# A nanobody against a Luteimonas zinc-finger protein

The target is a zinc-finger-containing protein from Luteimonas, possibly just one domain of it.

Target sequence: MRLRRRRRPVRTRRERERAIPRVACPYCCRPAALLHSQSRGYPYPANWGPAWKCATCDACIRCYAGSERPLGSLANAETREWRRRAHAALDAFWRDGGMSRSAAYRWMAKAMGLTKAEAHIGRMDPEACRQLIELIGRRER

Starting nanobody: QVQLVESGGGLVQAGGSLRLSCAASGFAVPPIGMAWYRQAPGKEREWVAAIFVSNGDTKYADSVKGRFTISRDNAKNTVYLQMNSLKPEDTAVYYCYVSRLLEYWGQGTQVTVSA

Folding the sequences together gives this model.
């Protein structure tokens, strides 16, 4: 069980100096809205904590427990389904392949030509998820 | 590595036009969305226009609708902002924004509209 820390998201110096949005929708690129369980349009069950939502793109994402930091990028229904498939494939791959979860994520970053920061299924769109699943299938052959 | 290269800014009289370009490169997977933001002195950066890469749909801030047009060259991952009927209140640094696995920002290009 991971120990939880109560933290506000920390803006970088560059973000503070630019006054940029904390979170943007990946589709329309507009600043996303932070919603709480009592907010109009809150998209989750009441006790699931804050969420980021794009009003125009039907996209949302939950936050880490006790935090306003998003778990990944906002996702519409299609993206959520593809992320589910990608997670299942990667989890089966490392569990069955005798490697650690961290090793699987390092492999994923290398195989997809991604930096460590980019290599996060929770930020992938459907095409990135499809590529990951394909790469896993190639290695298992 | 991802690179965003902006061009086309400058000084123009009110009523004039400018065309901004942003060439995006280094993506292993095509971008999801591309957009322009702007920031006037002393103000927060504001969203101006966006284009959905998958289907070409466009969205605009109310302050620029009918005057600005965002477009994209599908082959080159280049996004444009055609700015017509410019007003002094359009004076700002204009920033290219691209979403994919992360959020990427250009360095900005200055647009100055004189009365």
């Amino acid at each position: 069980m991971r120990l939880r820390r109560r933290r506000r998201p920390v803006r970088t110096r560059r973000e503070r100096e630019r006054a940029i949005p904390r979170v943007a929708c990946p589709y329309c690129c507009r600043p996303a809205a932070l919603l709480h369980s009592q907010s109009r349009g809150y998209p989750y069950p009441a006790n699931w904590g804050p969420a980021w939502k794009c009003a125009t793109c039907d996209a949302c994402i939950r936050c880490y427990a006790g935090s306003e930091r998003p778990l990944g990028s906002l996702a519409n229904a299609e993206t959520r389904e593809w992320r589910r498939r990608a997670h299942a494939a990667l989890d089966a791959f490392w569990r069955d392949g005798g490697m650690s979860r961290s090793a699987a994520y390092r492999w994923m970053a290398k195989a997809m030509g991604l930096t460590k920061a980019e290599a996060h299924i929770g930020r992938m769109d459907p095409e990135a998820c499809r590529q990951l699943i394909e790469l896993i299938g190639r290695r298992e052959r | 590595q991802v690179q965003l290269v902006e061009s086309g800014g400058g000084l123009v009289q009110a009523g004039g036009s400018l065309r901004l370009s942003c060439a995006a490169s280094g993506f292993a997977v095509p971008p999801i969305g591309m957009a322009w933001y702007r920031q006037a002195p002393g103000k927060e950066r504001e969203w101006v226009a966006a284009i959905f890469v998958s289907n070409g749909d466009t969205k605009y801030a109310d302050s620029v609708k009918g005057r600005f047009t965002i477009s994209r060259d599908n082959a080159k991952n280049t996004v444009y902002l055609q700015m017509n009927s410019l007003k002094p209140e359009d004076t700002a640094v204009y920033y290219c924004y691209v979403s994919r696995l992360l959020e990427y920002w250009g360095q900005g290009t200055q647009v100055t509209v004189s009365a």

The site joins a cysteine-bearing loop, running from Ile20 to Pro31, with a patch of loop and helix around Glu118 and Arg123. Numbering is sequential along each chain, with no antibody scheme applied. All structures and binding outcomes here are a model's predictions, not measurements. Each trial edits the incumbent, the best design so far.

## CDR1 and CDR2

Q: Trial 1 makes p.Ala28Asn and p.Val29Phe in CDR1, where the old residues only graze target Met112 and Gln131, respectively. How does it fare?

A: Predicted binding is stronger, and both edits are kept. Asn28 hydrogen-bonds to the backbone of target Met112 and Gly113, while Phe29 rests against Met112, Glu127, Ala128 and Gln131. The larger side chains probably reach surface the small ones missed, though neither can be credited alone.

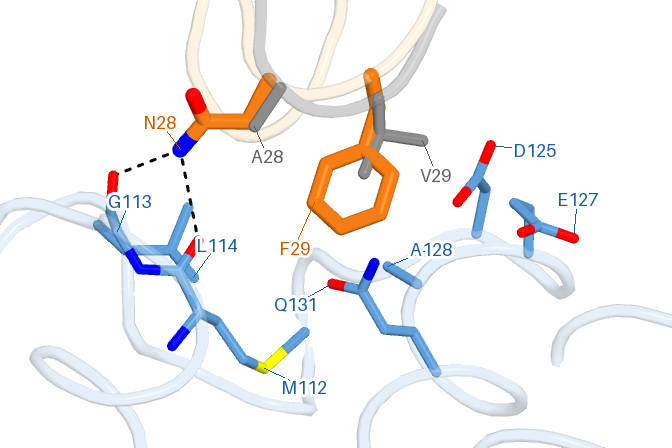
Edits p.Ala28Asn and p.Val29Phe (old side chains gray, new orange) beside target Met112, Gly113, Glu127, Ala128 and Gln131 (blue). Dashes in these pictures mark polar contacts in a single prediction; the text goes by what most predictions agree on, which may be fewer bonds.

Q: Trial 2 brings p.Phe52Arg and p.Asn55Asp to CDR2. Phe52 lies against target Tyr27, and Asn55 has no lasting contact. What happens?

A: The pair scores above the incumbent and is carried forward. Arg52 merely brushes target Tyr27 and Cys57, Asp55 makes no consistent contact, and binder Asn28 loses its bond to Met112. These contacts do not explain the gain.

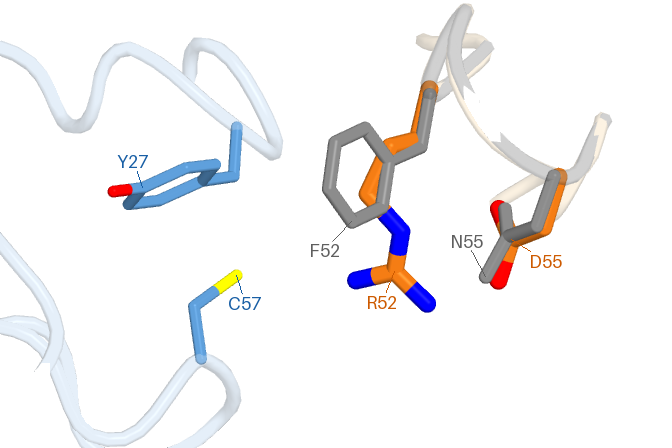
Edits p.Phe52Arg and p.Asn55Asp, with target Tyr27 and Cys57.

## CDR3 and the Glu118 patch

Q: Trial 3 combines p.Phe29Tyr and p.Leu101Arg. Phe29 touches target Met112, Leu114, Ala128 and Gln131. Leu101 nestles against Leu114, Glu118 and Met124, its backbone bonded to Arg123. What is the result?

A: Predicted binding is weaker, so the incumbent stays. Tyr29 trades its packing for a hydrogen bond to target Gln131. Arg101 lies along Leu114, Glu118 and Arg123, but loses Met124 and the backbone bond. Either added polar group may be a poor substitute for hydrophobic packing.

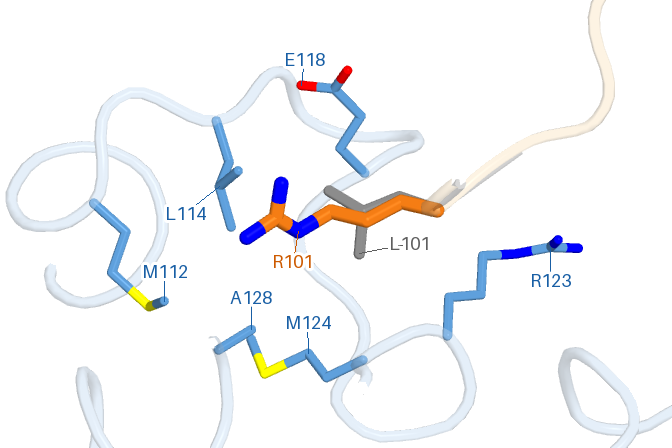
Edit p.Leu101Arg among target Leu114, Glu118, Arg123 and Met124.

Q: In trial 4, p.Arg100Ser replaces a CDR3 residue that forms a salt bridge with target Asp125. How does it compare?

A: This design is more likely to bind, by the model, and becomes the incumbent. Ser100 only skims target Arg123, but binder Asn28 moves from Gly113 to hydrogen-bond with Glu118, and Phe29 gains Glu127. Removing a long, charged side chain may let CDR1 settle differently, outweighing the salt bridge.

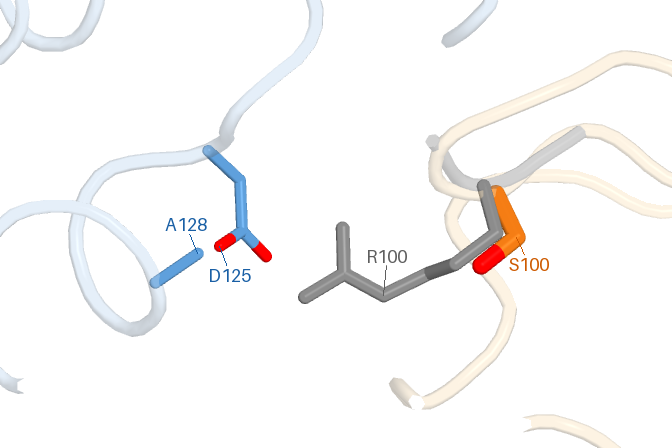
Edit p.Arg100Ser, with target Asp125 and Ala128.

Q: Trial 5 tries p.Asn28Ile and p.Leu102Met. Asn28 bonds to target Glu118, and Leu102 sits against Ala117, Glu118 and Arg123. What follows?

A: Predicted binding is about the same, and neither edit is kept. Ile28 leans on target Leu114, while Met102 retains Glu118 and Arg123. Binder Asn28's and Tyr104's hydrogen bonds to Glu118 are gone, but Arg45 gains a backbone bond to target Ala19. Gains and losses may cancel.

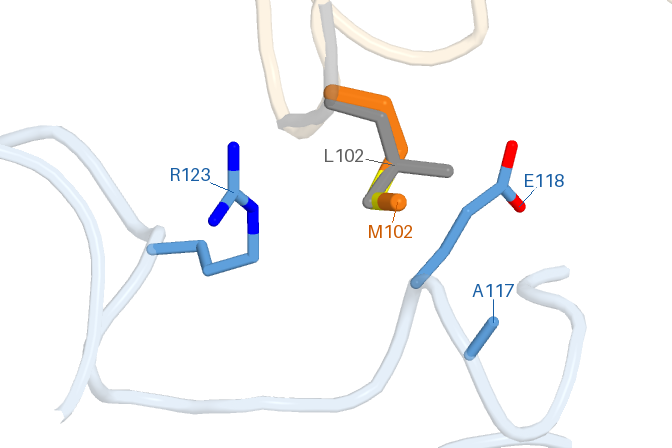
Edit p.Leu102Met beside target Ala117, Glu118 and Arg123.

## The cysteine loop

Q: Trial 6 pairs p.Gly33Ala with p.Ala50Glu. Gly33 shares a backbone hydrogen bond with target Pro26, and Ala50 touches Cys28. Where does it land?

A: It scores below the incumbent and is dropped. Glu50 gains a salt bridge to target Arg30, but Ala33 loses the Pro26 bond and binder Trp47 loses its bond to the Cys28 backbone. Extra bulk at either position probably disturbs the close fit against this loop.

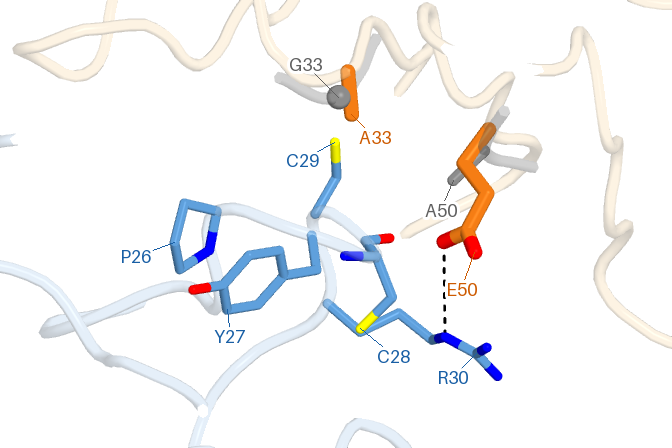
Edits p.Gly33Ala and p.Ala50Glu along target Pro26, Tyr27, Cys28, Cys29 and Arg30.

Q: Trial 7 makes p.Ala50Gly, at the contact with target Cys28, and p.Leu102Glu, at the contact with Ala117, Glu118 and Arg123. What does the model say?

A: The design scores about level with the incumbent, which stays. Gly50 hardly reaches target Cys28, and Glu102 keeps Ala117 and Glu118 without forming a salt bridge to Arg123. Position 50 seems to tolerate shrinking, and position 102 may be exposed enough to accept a charge.

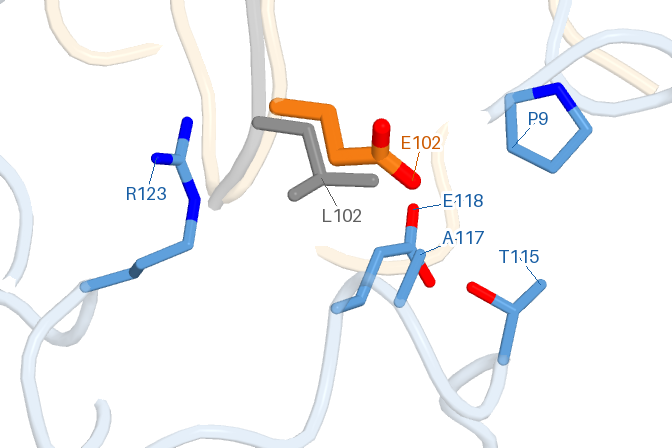
Edit p.Leu102Glu near target Ala117, Glu118 and Arg123.

## Around Arg123

Q: Trial 8 makes a single edit, p.Leu102Pro, where the leucine covers target Ala117, Glu118 and Arg123. What is the effect?

A: Predicted binding is much weaker, and the edit is discarded. Pro102 barely reaches target Glu118 and Arg123, and neighboring Leu101 slips off Leu114. Proline restricts the backbone and lacks an amide hydrogen, so it probably distorts CDR3 in a way methionine and glutamate do not.

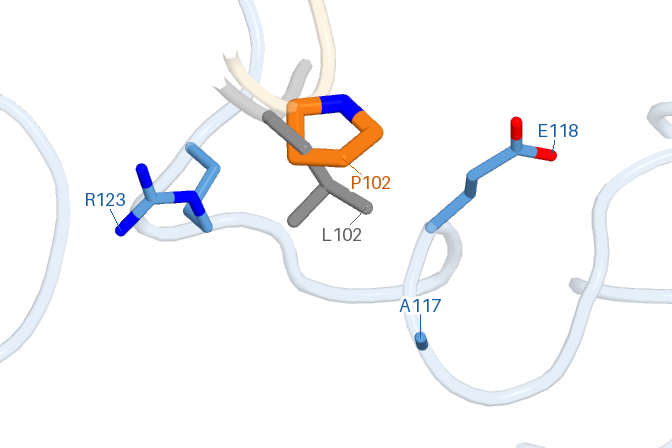
Edit p.Leu102Pro, with target Ala117, Glu118 and Arg123.

Q: Trial 9 introduces p.Asn28Gln and p.Ile32Tyr in CDR1. Asn28 bonds to target Glu118, and Ile32 rests on Pro26 and Tyr27. How do they fare?

A: The design falls far below the incumbent and is set aside. Gln28 shifts to target Leu114. Tyr32 leaves Tyr27 and bonds to the backbone of Arg123 and Asp125, while binder Trp47 and Ala50 lose Cys28. Since Ile28 made a similar shift harmlessly in trial 5, the bulky tyrosine is the likelier cause, perhaps prying the binder off the cysteine loop.

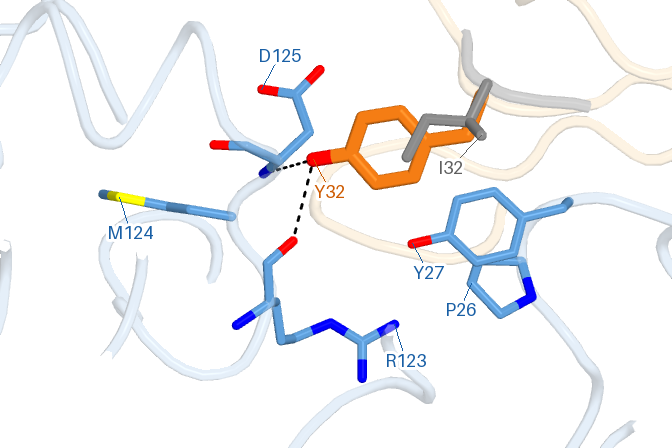
Edit p.Ile32Tyr among target Pro26, Tyr27, Arg123 and Asp125.

Q: Trial 10 applies p.Met34Trp and p.Leu101Tyr. Met34 grazes target Cys29, while Leu101 touches Leu114, Glu118 and Met124 and bonds to Arg123. What comes of it?

A: By the model, this design is far less likely to bind, so the incumbent holds. Trp34 still only grazes Cys29. Tyr101 bonds to the backbone of target Glu118 and His120 but loses Leu114 and the Arg123 bond, and binder Asn28 lets go of Glu118. The ring may be too big for leucine's niche, or tryptophan may strain the nanobody's core, where position 34 usually points.

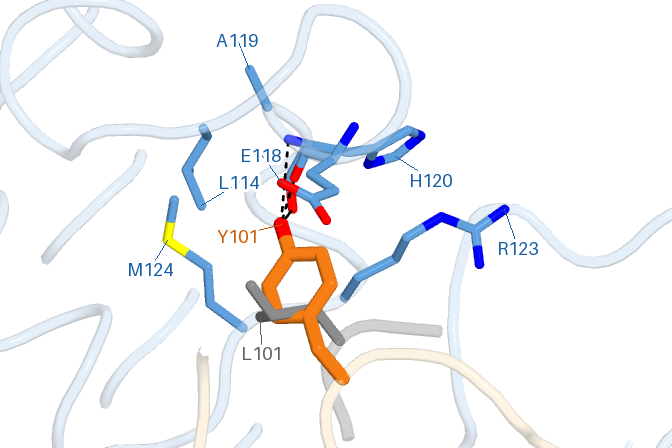
Edit p.Leu101Tyr, with target Leu114, Glu118, His120, Arg123 and Met124.

## Along Tyr27

Q: Trial 11 restores a starting residue with p.Arg52Phe, where the arginine just brushes target Tyr27. What happens?

A: Predicted binding is essentially unchanged, and Arg52 stays. Phe52 packs against target Tyr27, Cys28 and Cys57 to no clear benefit. This hints that the gain in trial 2 owed more to Asp55, although position 100 has changed since then.

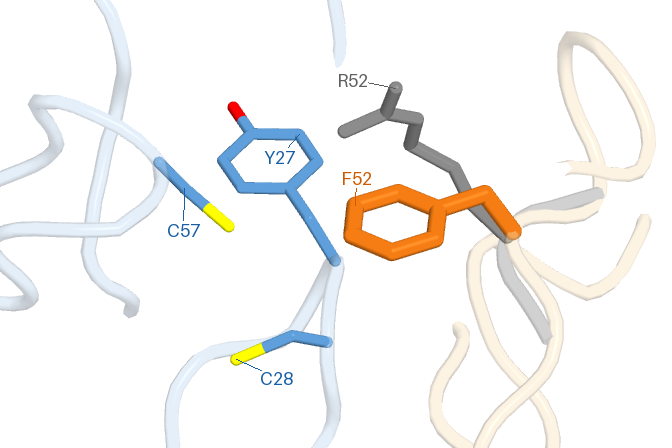
Edit p.Arg52Phe beside target Tyr27, Cys28 and Cys57.

Q: Trial 12 tests p.Arg52Tyr, at that light Tyr27 contact, with p.Tyr97Phe in CDR3, where the tyrosine lies on target Cys29. How does it score?

A: It scores much like the incumbent and is not adopted. Tyr52 settles on target Tyr27, and Phe97 keeps Cys29 and adds Ala24. Binder Glu103 swaps its salt bridge with Arg123 for a bond to the Ala24 backbone. The hydroxyl at position 97 appears dispensable.

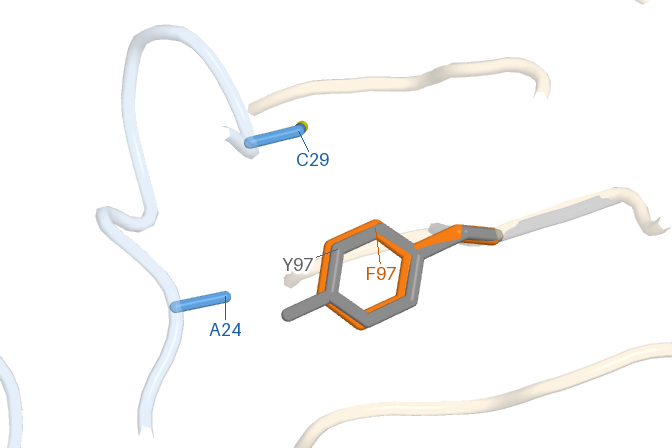
Edit p.Tyr97Phe, with target Ala24 and Cys29.

Q: Trial 13 uses p.Ile32Val to shorten a side chain resting on target Pro26 and Tyr27. What is the outcome?

A: The model sees no real difference, so Ile32 remains. Val32 touches the same residues, suggesting that a compact, branched hydrophobic side chain suffices here.

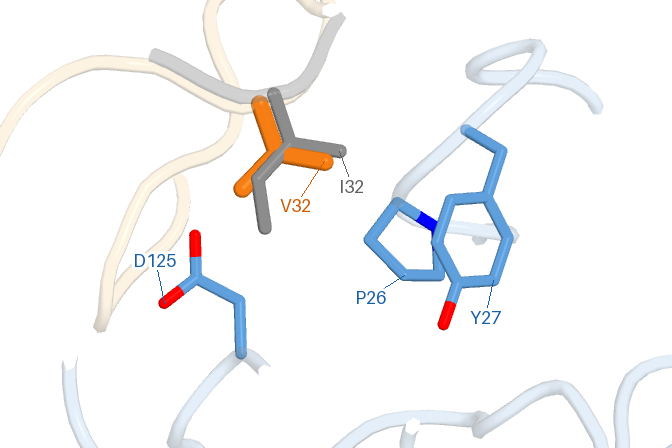
Edit p.Ile32Val near target Pro26 and Tyr27.

## Across both faces of the site

Q: Trial 14 joins p.Ala35Glu and p.Leu102Tyr. Ala35 sits against target Cys29, and Leu102 against Ala117, Glu118 and Arg123. What follows?

A: Predicted binding is far weaker, and both edits are dropped. The model finds no reliable placement for the binder, so new contacts cannot be read. Burying a charge against the cysteine loop is a plausible cause, but the tyrosine could also contribute.

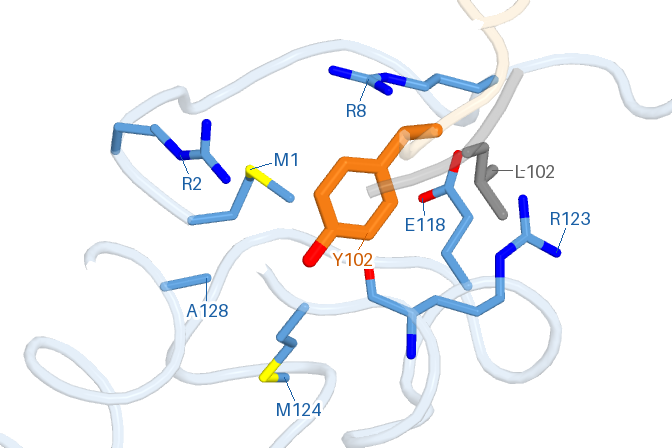
Edit p.Leu102Tyr, with target Glu118, Arg123 and Met124.

Q: Trial 15 makes p.Phe29Val, returning to the starting residue where the ring now meets target Glu127 and Ala128. How does it compare?

A: The two score about equally, and Phe29 stays. Val29 makes only a glancing contact with target Leu114. The ring therefore seems unnecessary in this background, whatever it contributed in trial 1.

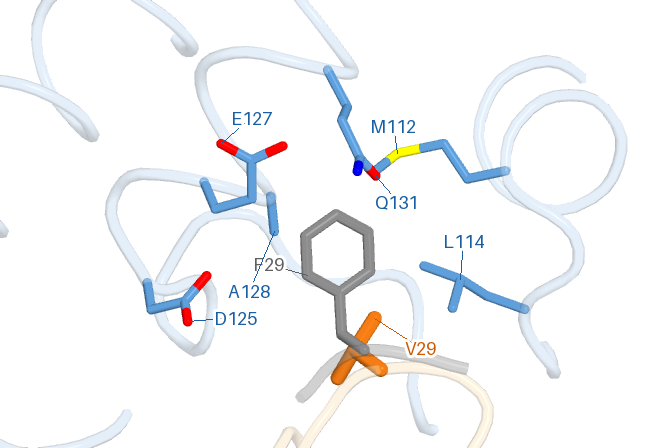
Edit p.Phe29Val, with target Leu114, Glu127 and Ala128.

Q: Trial 16 makes p.Ala50Ile, where the alanine touches target Cys28. What is the result?

A: It scores far below the incumbent and is not kept. Ile50 contacts target Cys28 and Arg30, but binder Tyr37 loses Pro21 and Asn28 loses Glu118. Such distant changes suggest that the larger side chain tilts the whole nanobody, consistent with the results for Glu50 and Gly50.

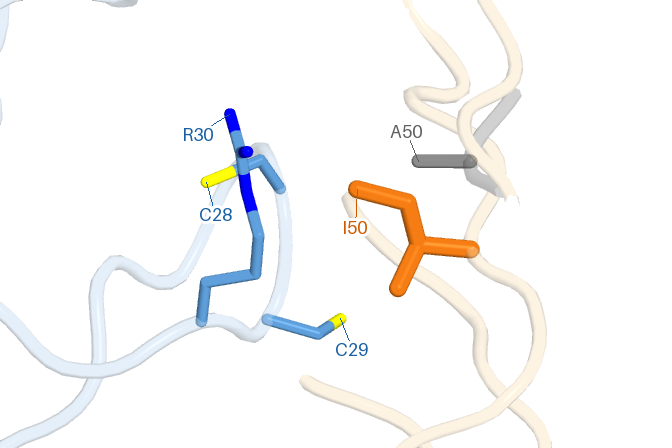
Edit p.Ala50Ile against target Cys28, Cys29 and Arg30.

## The whole interface

The best design comes from trial 4 and carries p.Ala28Asn, p.Val29Phe, p.Phe52Arg, p.Asn55Asp and p.Arg100Ser. Its predicted binding is much stronger than the starting design's, and the model is confident in its interface.

Final sequence: QVQLVESGGGLVQAGGSLRLSCAASGFNFPPIGMAWYRQAPGKEREWVAAIRVSDGDTKYADSVKGRFTISRDNAKNTVYLQMNSLKPEDTAVYYCYVSSLLEYWGQGTQVTVSA

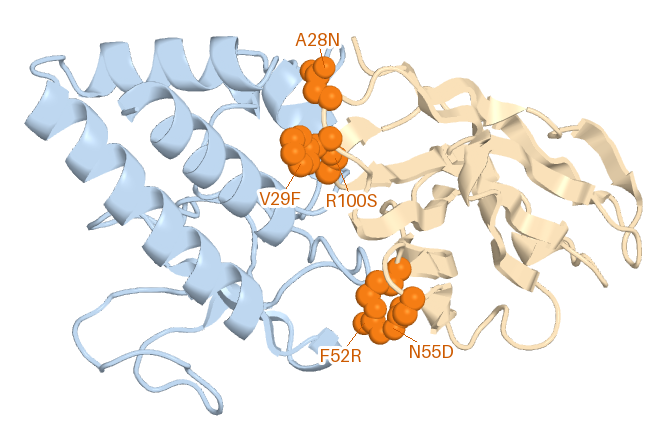
The final complex, with the target pale blue, the binder pale orange and side chains that differ from the start as orange spheres.

Against the cysteine loop, the predictions favor a close fit. Binder Gly33 and Ser99 hydrogen-bond to the backbone of target Pro26, and framework Trp47 and Tyr37, never edited, bond to that of Cys28 and Cys29. Position 50 suits alanine or glycine, position 32 isoleucine or valine, and position 97 an aromatic ring. Gly33 and Ala35 look best left small, though each was changed only alongside another edit.

At the Glu118 patch, the predictions favor keeping Leu101 against target Leu114 and Met124, with serine preferred to arginine at position 100. Binder Asn28 and Tyr104 bond to Glu118, and Glu103 pairs with Arg123, though these links can be traded for others. Position 102 appears to accept leucine, methionine or glutamate, and positions 29 and 52 allow some latitude.

The clearest things to avoid are bulk at position 50 and proline at 102. Paired edits also caution against a charge at 35 and large side chains at 32, 34 and 101. In these predictions, an extra hydrogen bond or salt bridge does not make up for disturbing the overall fit.